Designing a minibinder against a PadR transcription regulator

The starting design is a helical minibinder of 70 residues that rests mainly on its second helix. Its target is a PadR N-terminal domain-containing transcription regulator. All structures and binding effects described here come from computation, and none has been measured.

Target sequence: MSTRHILLGLLAGGPSHGYDLKRRHDDRFPQARPLAYGQVYTTLQRLVRDGLAEVDGTDSDGGPERTKYRATDEGARELAEWAGQIAPPAPFVANEIFAKVVVSILAGGDPDAYLRAQRAAHMARMRELTAVKTAPGADLATVLSADYALNHLDADLRWMTTTAARLTTLTAEVDSA

Starting binder sequence: RTWEEQLAERLGEKNFAALMDQLHTKFPEIADFGELSLEEMLAALGKQHGEKLAAKAQKHIDDFLAKYGQ

Along that second helix, the binder's Phe16, Ala17, Met20 and His24 lie against a patch formed by the target's Tyr19, Tyr37 and Tyr41. Binder Asp21 hydrogen bonds to target Tyr41 and the Tyr19 backbone, and forms a salt bridge with Arg66. Nearby, binder Asn15, Ala18, Phe64 and Tyr68 gather around Pro64 in a target loop. Each variant makes substitutions in the best binder so far, the incumbent, and is compared with it.

What happens on changing phenylalanine 16 to leucine, methionine 20 to glutamine and tyrosine 68 to histidine?

Prediction: The variant scores far below the incumbent. It has no reliably modelled position, so its contacts are unknown. The original side chains cover the target's Tyr19, Tyr37 and Pro64, and smaller or more polar replacements plausibly cover them less well.

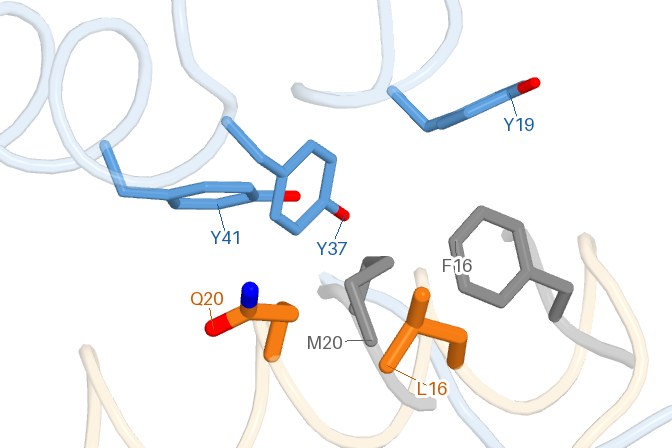
Methionine 20 to glutamine and phenylalanine 16 to leucine near target Tyr19, Tyr37 and Tyr41, with old side chains gray, new ones orange and target residues blue. Dashes in these pictures mark polar contacts in a single prediction; the text counts only contacts that most of the models share.

What about phenylalanine 16 to leucine with tyrosine 68 to valine?

Prediction: The pair is predicted to be severely damaging. Again the binder cannot be placed with confidence, even with its Met20 intact. Both substitutions remove an aromatic ring, one from the target's tyrosines and one from its Pro64, and either loss could be responsible.

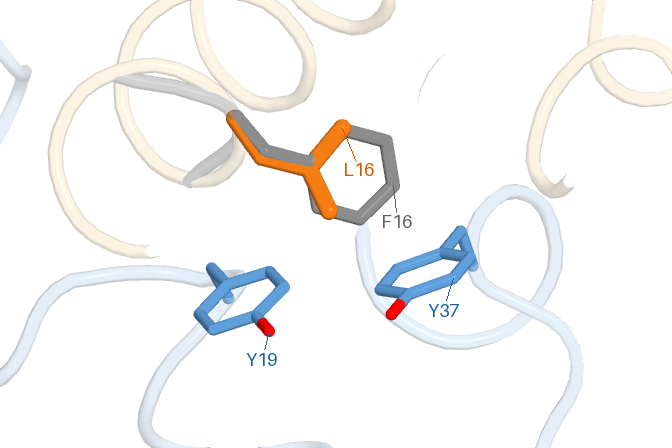
Phenylalanine 16 to leucine near target Tyr19 and Tyr37, with the variant laid onto the earlier design's pose.

How does the binder take phenylalanine 16 to tryptophan, methionine 20 to serine and proline 28 to asparagine?

Prediction: It underperforms in silico, and its placement is uncertain. Tryptophan may be too bulky beside target Tyr19 and Tyr37, while serine has little of methionine's nonpolar reach. Binder Pro28 only grazes target Gln45, but replacing it could loosen its own loop.

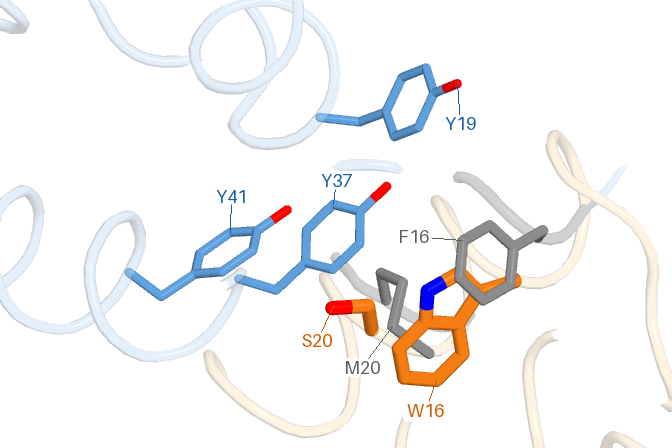
Phenylalanine 16 to tryptophan and methionine 20 to serine near target Tyr19, Tyr37 and Tyr41.

What follows from glutamate 13 to methionine, lysine 14 to arginine and phenylalanine 16 to methionine?

Prediction: The variant comes out behind. Binder Met13 packs against target Tyr19, and Met16 still reaches Tyr19 and Tyr37. Arg14 replaces a hydrogen bond to the target's Asp61 backbone with salt bridges to Asp59 and Asp61, but approaches the positive Arg66. Binder Gln22 and Ala31 lose their holds on target Glu65 and Gly38. Repulsion and these losses may outweigh the new contacts.

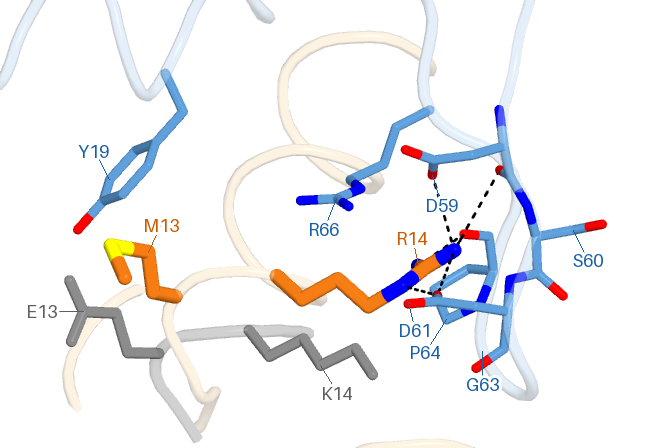
Lysine 14 to arginine and glutamate 13 to methionine near target Tyr19, Asp59, Asp61, Pro64 and Arg66.

And phenylalanine 16 to methionine with aspartate 21 to serine?

Prediction: This combination is predicted to be deleterious. Binder Met16 touches target Tyr37 but not Tyr19. Ser21 stays against target Tyr41 and bonds to the Thr67 backbone, but gives up aspartate's hydrogen bonds to both tyrosines and its salt bridge with Arg66. A short, neutral side chain probably cannot replace that network.

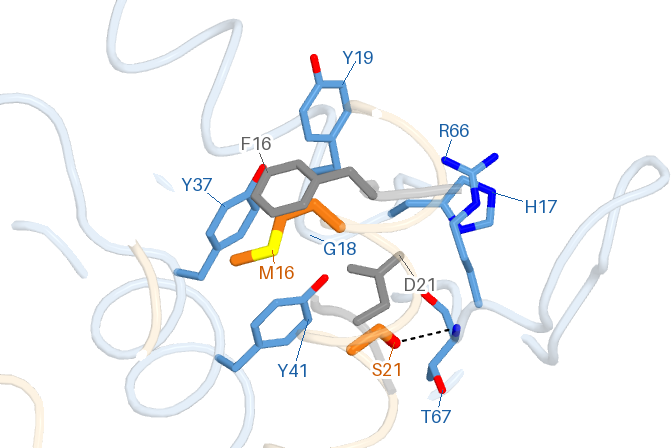
Aspartate 21 to serine and phenylalanine 16 to methionine near target Tyr19, Tyr37, Tyr41, Arg66 and Thr67.

What is the effect of lysine 14 to glutamate and tyrosine 68 to aspartate?

Prediction: The variant scores below the incumbent. Neither new residue keeps a stable contact, so the bond to the target's Asp61 backbone and a ring against its Pro64 both disappear. That loop is already acidic and may repel added negative charge.

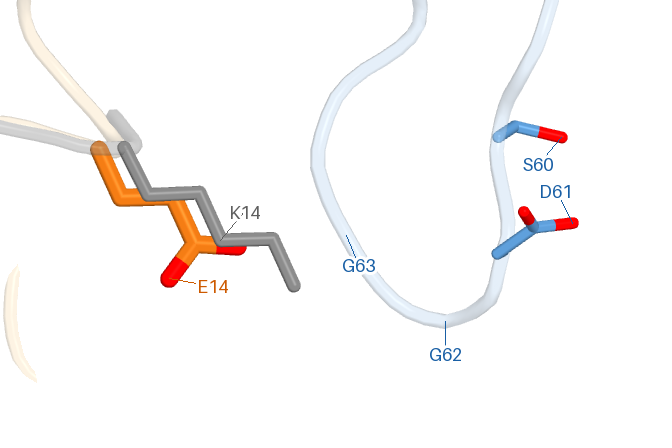
Lysine 14 to glutamate beside the target loop from Ser60 to Gly63.

How do glutamate 5 to lysine, asparagine 15 to tyrosine and histidine 24 to phenylalanine fare?

Prediction: The variant outperforms the incumbent in silico and replaces it, carrying all three substitutions forward. Binder Phe24 keeps histidine's contacts with target Tyr37, Tyr41 and Gln45, and adds Gly38. Tyr15 takes over from asparagine against target Pro64, and aromatic rings often stack well on proline. Binder position 5 stays off the interface, while Lys14 loses its bond to target Asp61. Better nonpolar packing is a likely reason, though no single substitution can be credited.

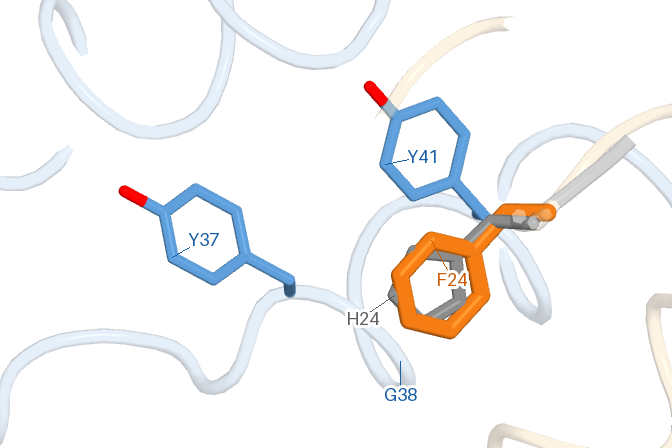
Histidine 24 to phenylalanine against target Tyr37, Gly38 and Tyr41.

What does phenylalanine 16 to tyrosine do on its own?

Prediction: It is predicted to be damaging. With one added hydroxyl, the ring no longer holds against target Tyr19 and Tyr37. Binder Asp21 also shifts toward target Thr67, losing its bond to the Tyr19 backbone and its own backbone bond to Tyr41. The site seems to have little room for a polar tip.

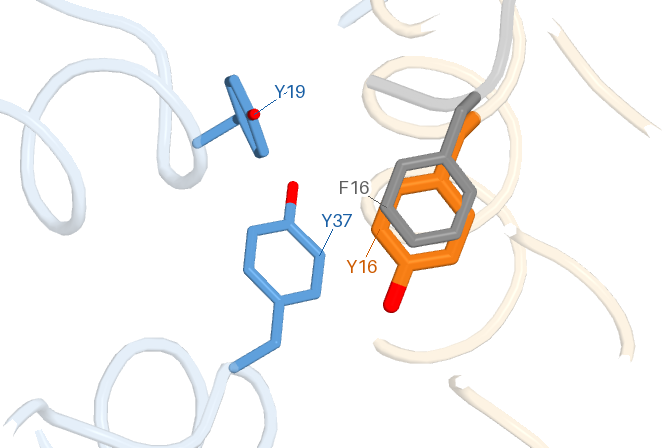
Phenylalanine 16 to tyrosine beside target Tyr19 and Tyr37.

What if phenylalanine 16 to tyrosine comes with glutamine 22 to asparagine?

Prediction: The pair comes out far behind. Binder Tyr16 reaches target Tyr19 but misses Tyr37. Asn22, one carbon shorter than glutamine, loses the hydrogen bond to the target's Glu65 backbone, and binder Phe24 loses its bond to Gln45. The steeper drop suggests that glutamine's reach matters.

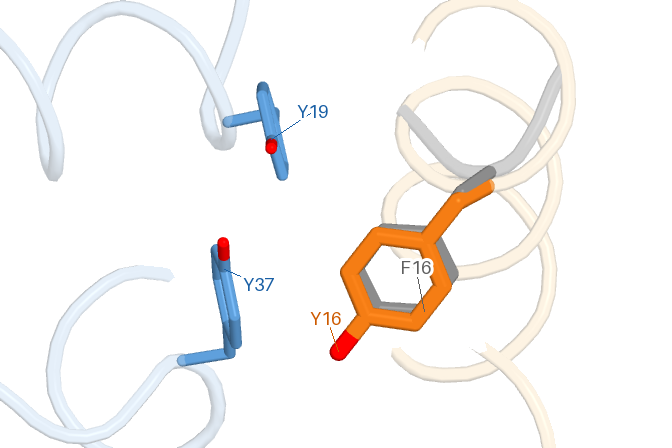
Phenylalanine 16 to tyrosine, in the paired variant, near target Tyr19 and Tyr37.

Where do glutamine 6 to glutamate and leucine 38 to methionine leave the design?

Prediction: They are predicted to be advantageous, and both are kept in a new incumbent. Neither position, in the binder's first and third helices, makes lasting contact with the target before or after. The interface contacts do not explain the gain, which might arise within the binder's own fold.

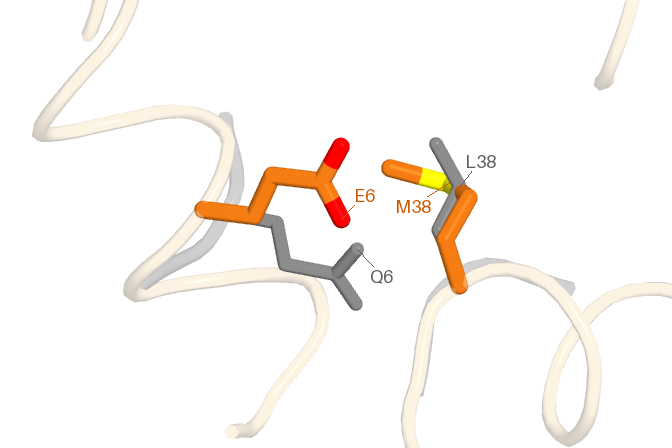
Glutamine 6 to glutamate and leucine 38 to methionine, with no target residue close enough to draw.

What about phenylalanine 33 to methionine?

Prediction: This variant scores above the incumbent and takes its place. Position 33 lies in a binder loop, and neither side chain engages the target. Binder Asp21, however, regains the packing against target Tyr41 that it had at the start. The more flexible methionine may let the binding helix settle differently.

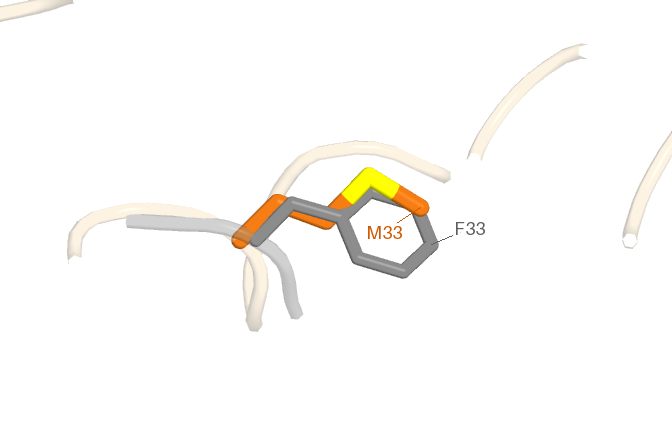
Phenylalanine 33 to methionine, with no target residue near enough to show.

What comes of phenylalanine 16 to leucine, phenylalanine 24 to leucine and alanine 31 to asparagine?

Prediction: The set is predicted to be strongly deleterious. Binder Leu16 only brushes target Tyr19 and loses Tyr37, while Leu24 no longer covers target Gly38. Asn31 adds a hydrogen bond to target Thr42, but binder Asp21 loses its Arg66 salt bridge and its bond to the Tyr19 backbone. One new bond apparently cannot offset thinner packing and a disturbed polar network.

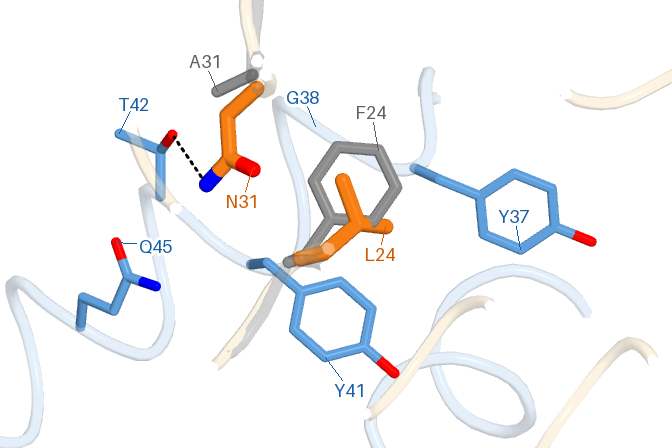
Phenylalanine 24 to leucine and alanine 31 to asparagine near target Tyr37, Gly38, Tyr41, Thr42 and Gln45.

How about tyrosine 15 to glutamine with methionine 20 to leucine?

Prediction: The variant underperforms in silico. Binder Gln15 still touches target Pro64, though without a ring. In the incumbent, Met20 spans target Tyr19 and Tyr37, whereas the shorter, branched leucine reaches only Tyr37. Binder Lys14 gains a salt bridge with target Asp61, but Asp21 loses its bridge to Arg66 and two hydrogen bonds, which is probably a poor exchange.

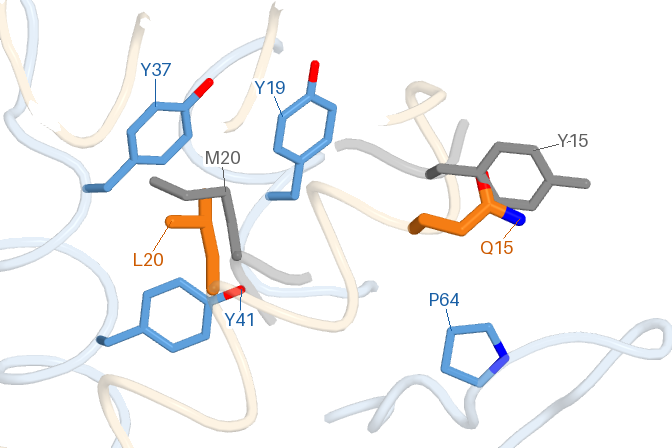
Methionine 20 to leucine and tyrosine 15 to glutamine near target Tyr19, Tyr37, Tyr41 and Pro64.

What results from methionine 20 to leucine, glutamine 22 to arginine and phenylalanine 24 to leucine?

Prediction: The variant falls behind the incumbent. Binder Leu20 again misses target Tyr19, and Arg22 drops the bond to the Glu65 backbone without finding another partner. Leu24 keeps phenylalanine's contacts this time, so the other two are likelier causes. Binder Asp21 again moves toward target Thr67 and loses its salt bridge.

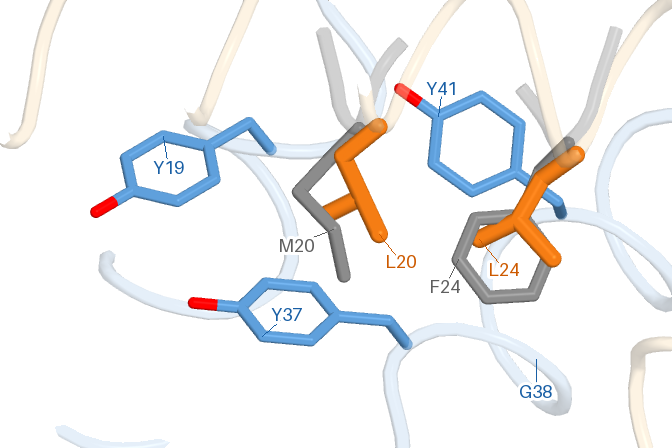
Phenylalanine 24 to leucine and methionine 20 to leucine near target Tyr19, Tyr37, Gly38 and Tyr41.

What does lysine 14 to tyrosine do alone?

Prediction: It scores far below the incumbent. Both side chains merely skim the target loop around Asp61. Elsewhere, binder Asp21 loses its backbone bond to target Tyr41, and Ala31 leaves target Gly38. These changes hardly explain so large a drop, though lysine's charge may suit the acidic loop even without close contact.

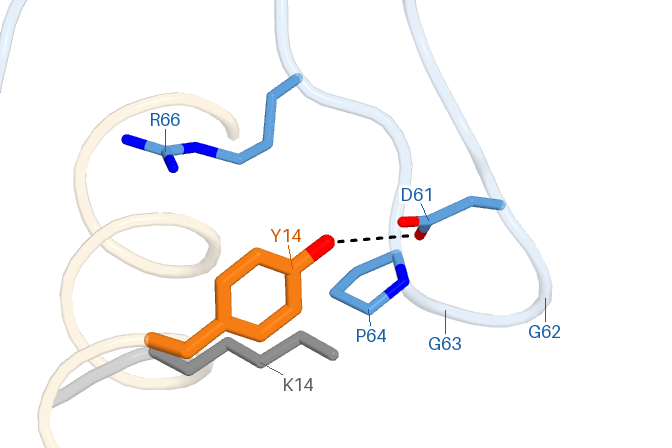
Lysine 14 to tyrosine near target Asp61, Gly62, Pro64 and Arg66.

And what of glutamate 13 to tyrosine, phenylalanine 16 to tryptophan and aspartate 21 to glutamate?

Prediction: They are predicted to be heavily damaging, and no dependable binding arrangement emerges. In the incumbent, Glu13 packs against target Tyr19 and pairs with Arg23, a salt bridge that tyrosine cannot make. Glu21 keeps the charge but may be too long for aspartate's network. All three side chains grow, so crowding around target Tyr19 is plausible.

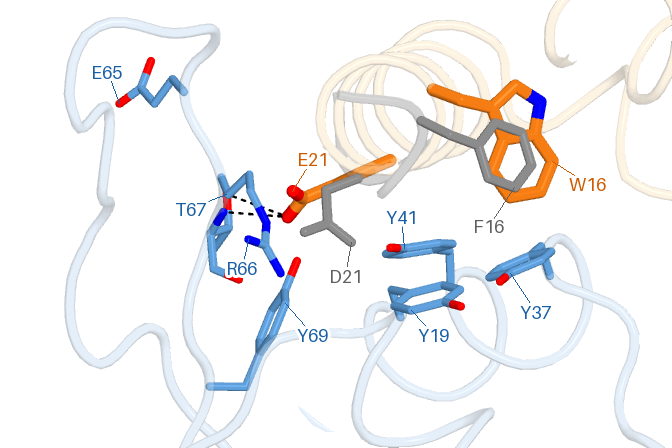
Aspartate 21 to glutamate and phenylalanine 16 to tryptophan near target Tyr19, Tyr37, Tyr41 and Arg66.

The best design overall carries glutamate 5 to lysine, glutamine 6 to glutamate, asparagine 15 to tyrosine, histidine 24 to phenylalanine, phenylalanine 33 to methionine and leucine 38 to methionine. It comes out far ahead of the start in the prediction, with a confidently modelled interface.

Final binder sequence: RTWEKELAERLGEKYFAALMDQLFTKFPEIADMGELSMEEMLAALGKQHGEKLAAKAQKHIDDFLAKYGQ

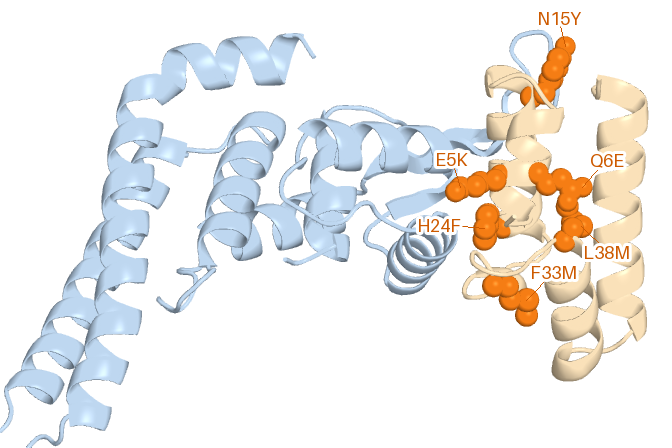
The whole final complex, with the target pale blue, the binder pale orange and side chains that differ from the start as orange spheres.

What does this target want from a binder? The predictions favor nonpolar cover for its Tyr19, Tyr37 and Tyr41, supplied by binder Phe16, Met20 and Phe24. Every variant replacing Phe16 scores lower, although only tyrosine is tried alone. Around the target's Pro64, they favor aromatic rings at binder positions 15 and 68, alongside the untested Phe64.

Among polar residues, the predictions favor binder Asp21 linking target Tyr19, Tyr41 and Arg66, Gln22 reaching the Glu65 backbone, Glu13 facing Arg23, and Lys14 near the acidic loop. They disfavor bulky or polar replacements on the tyrosine patch, added negative charge beside that loop, and new contacts gained at the expense of Asp21's network. They also reward some substitutions away from the interface, most clearly methionine at binder position 33.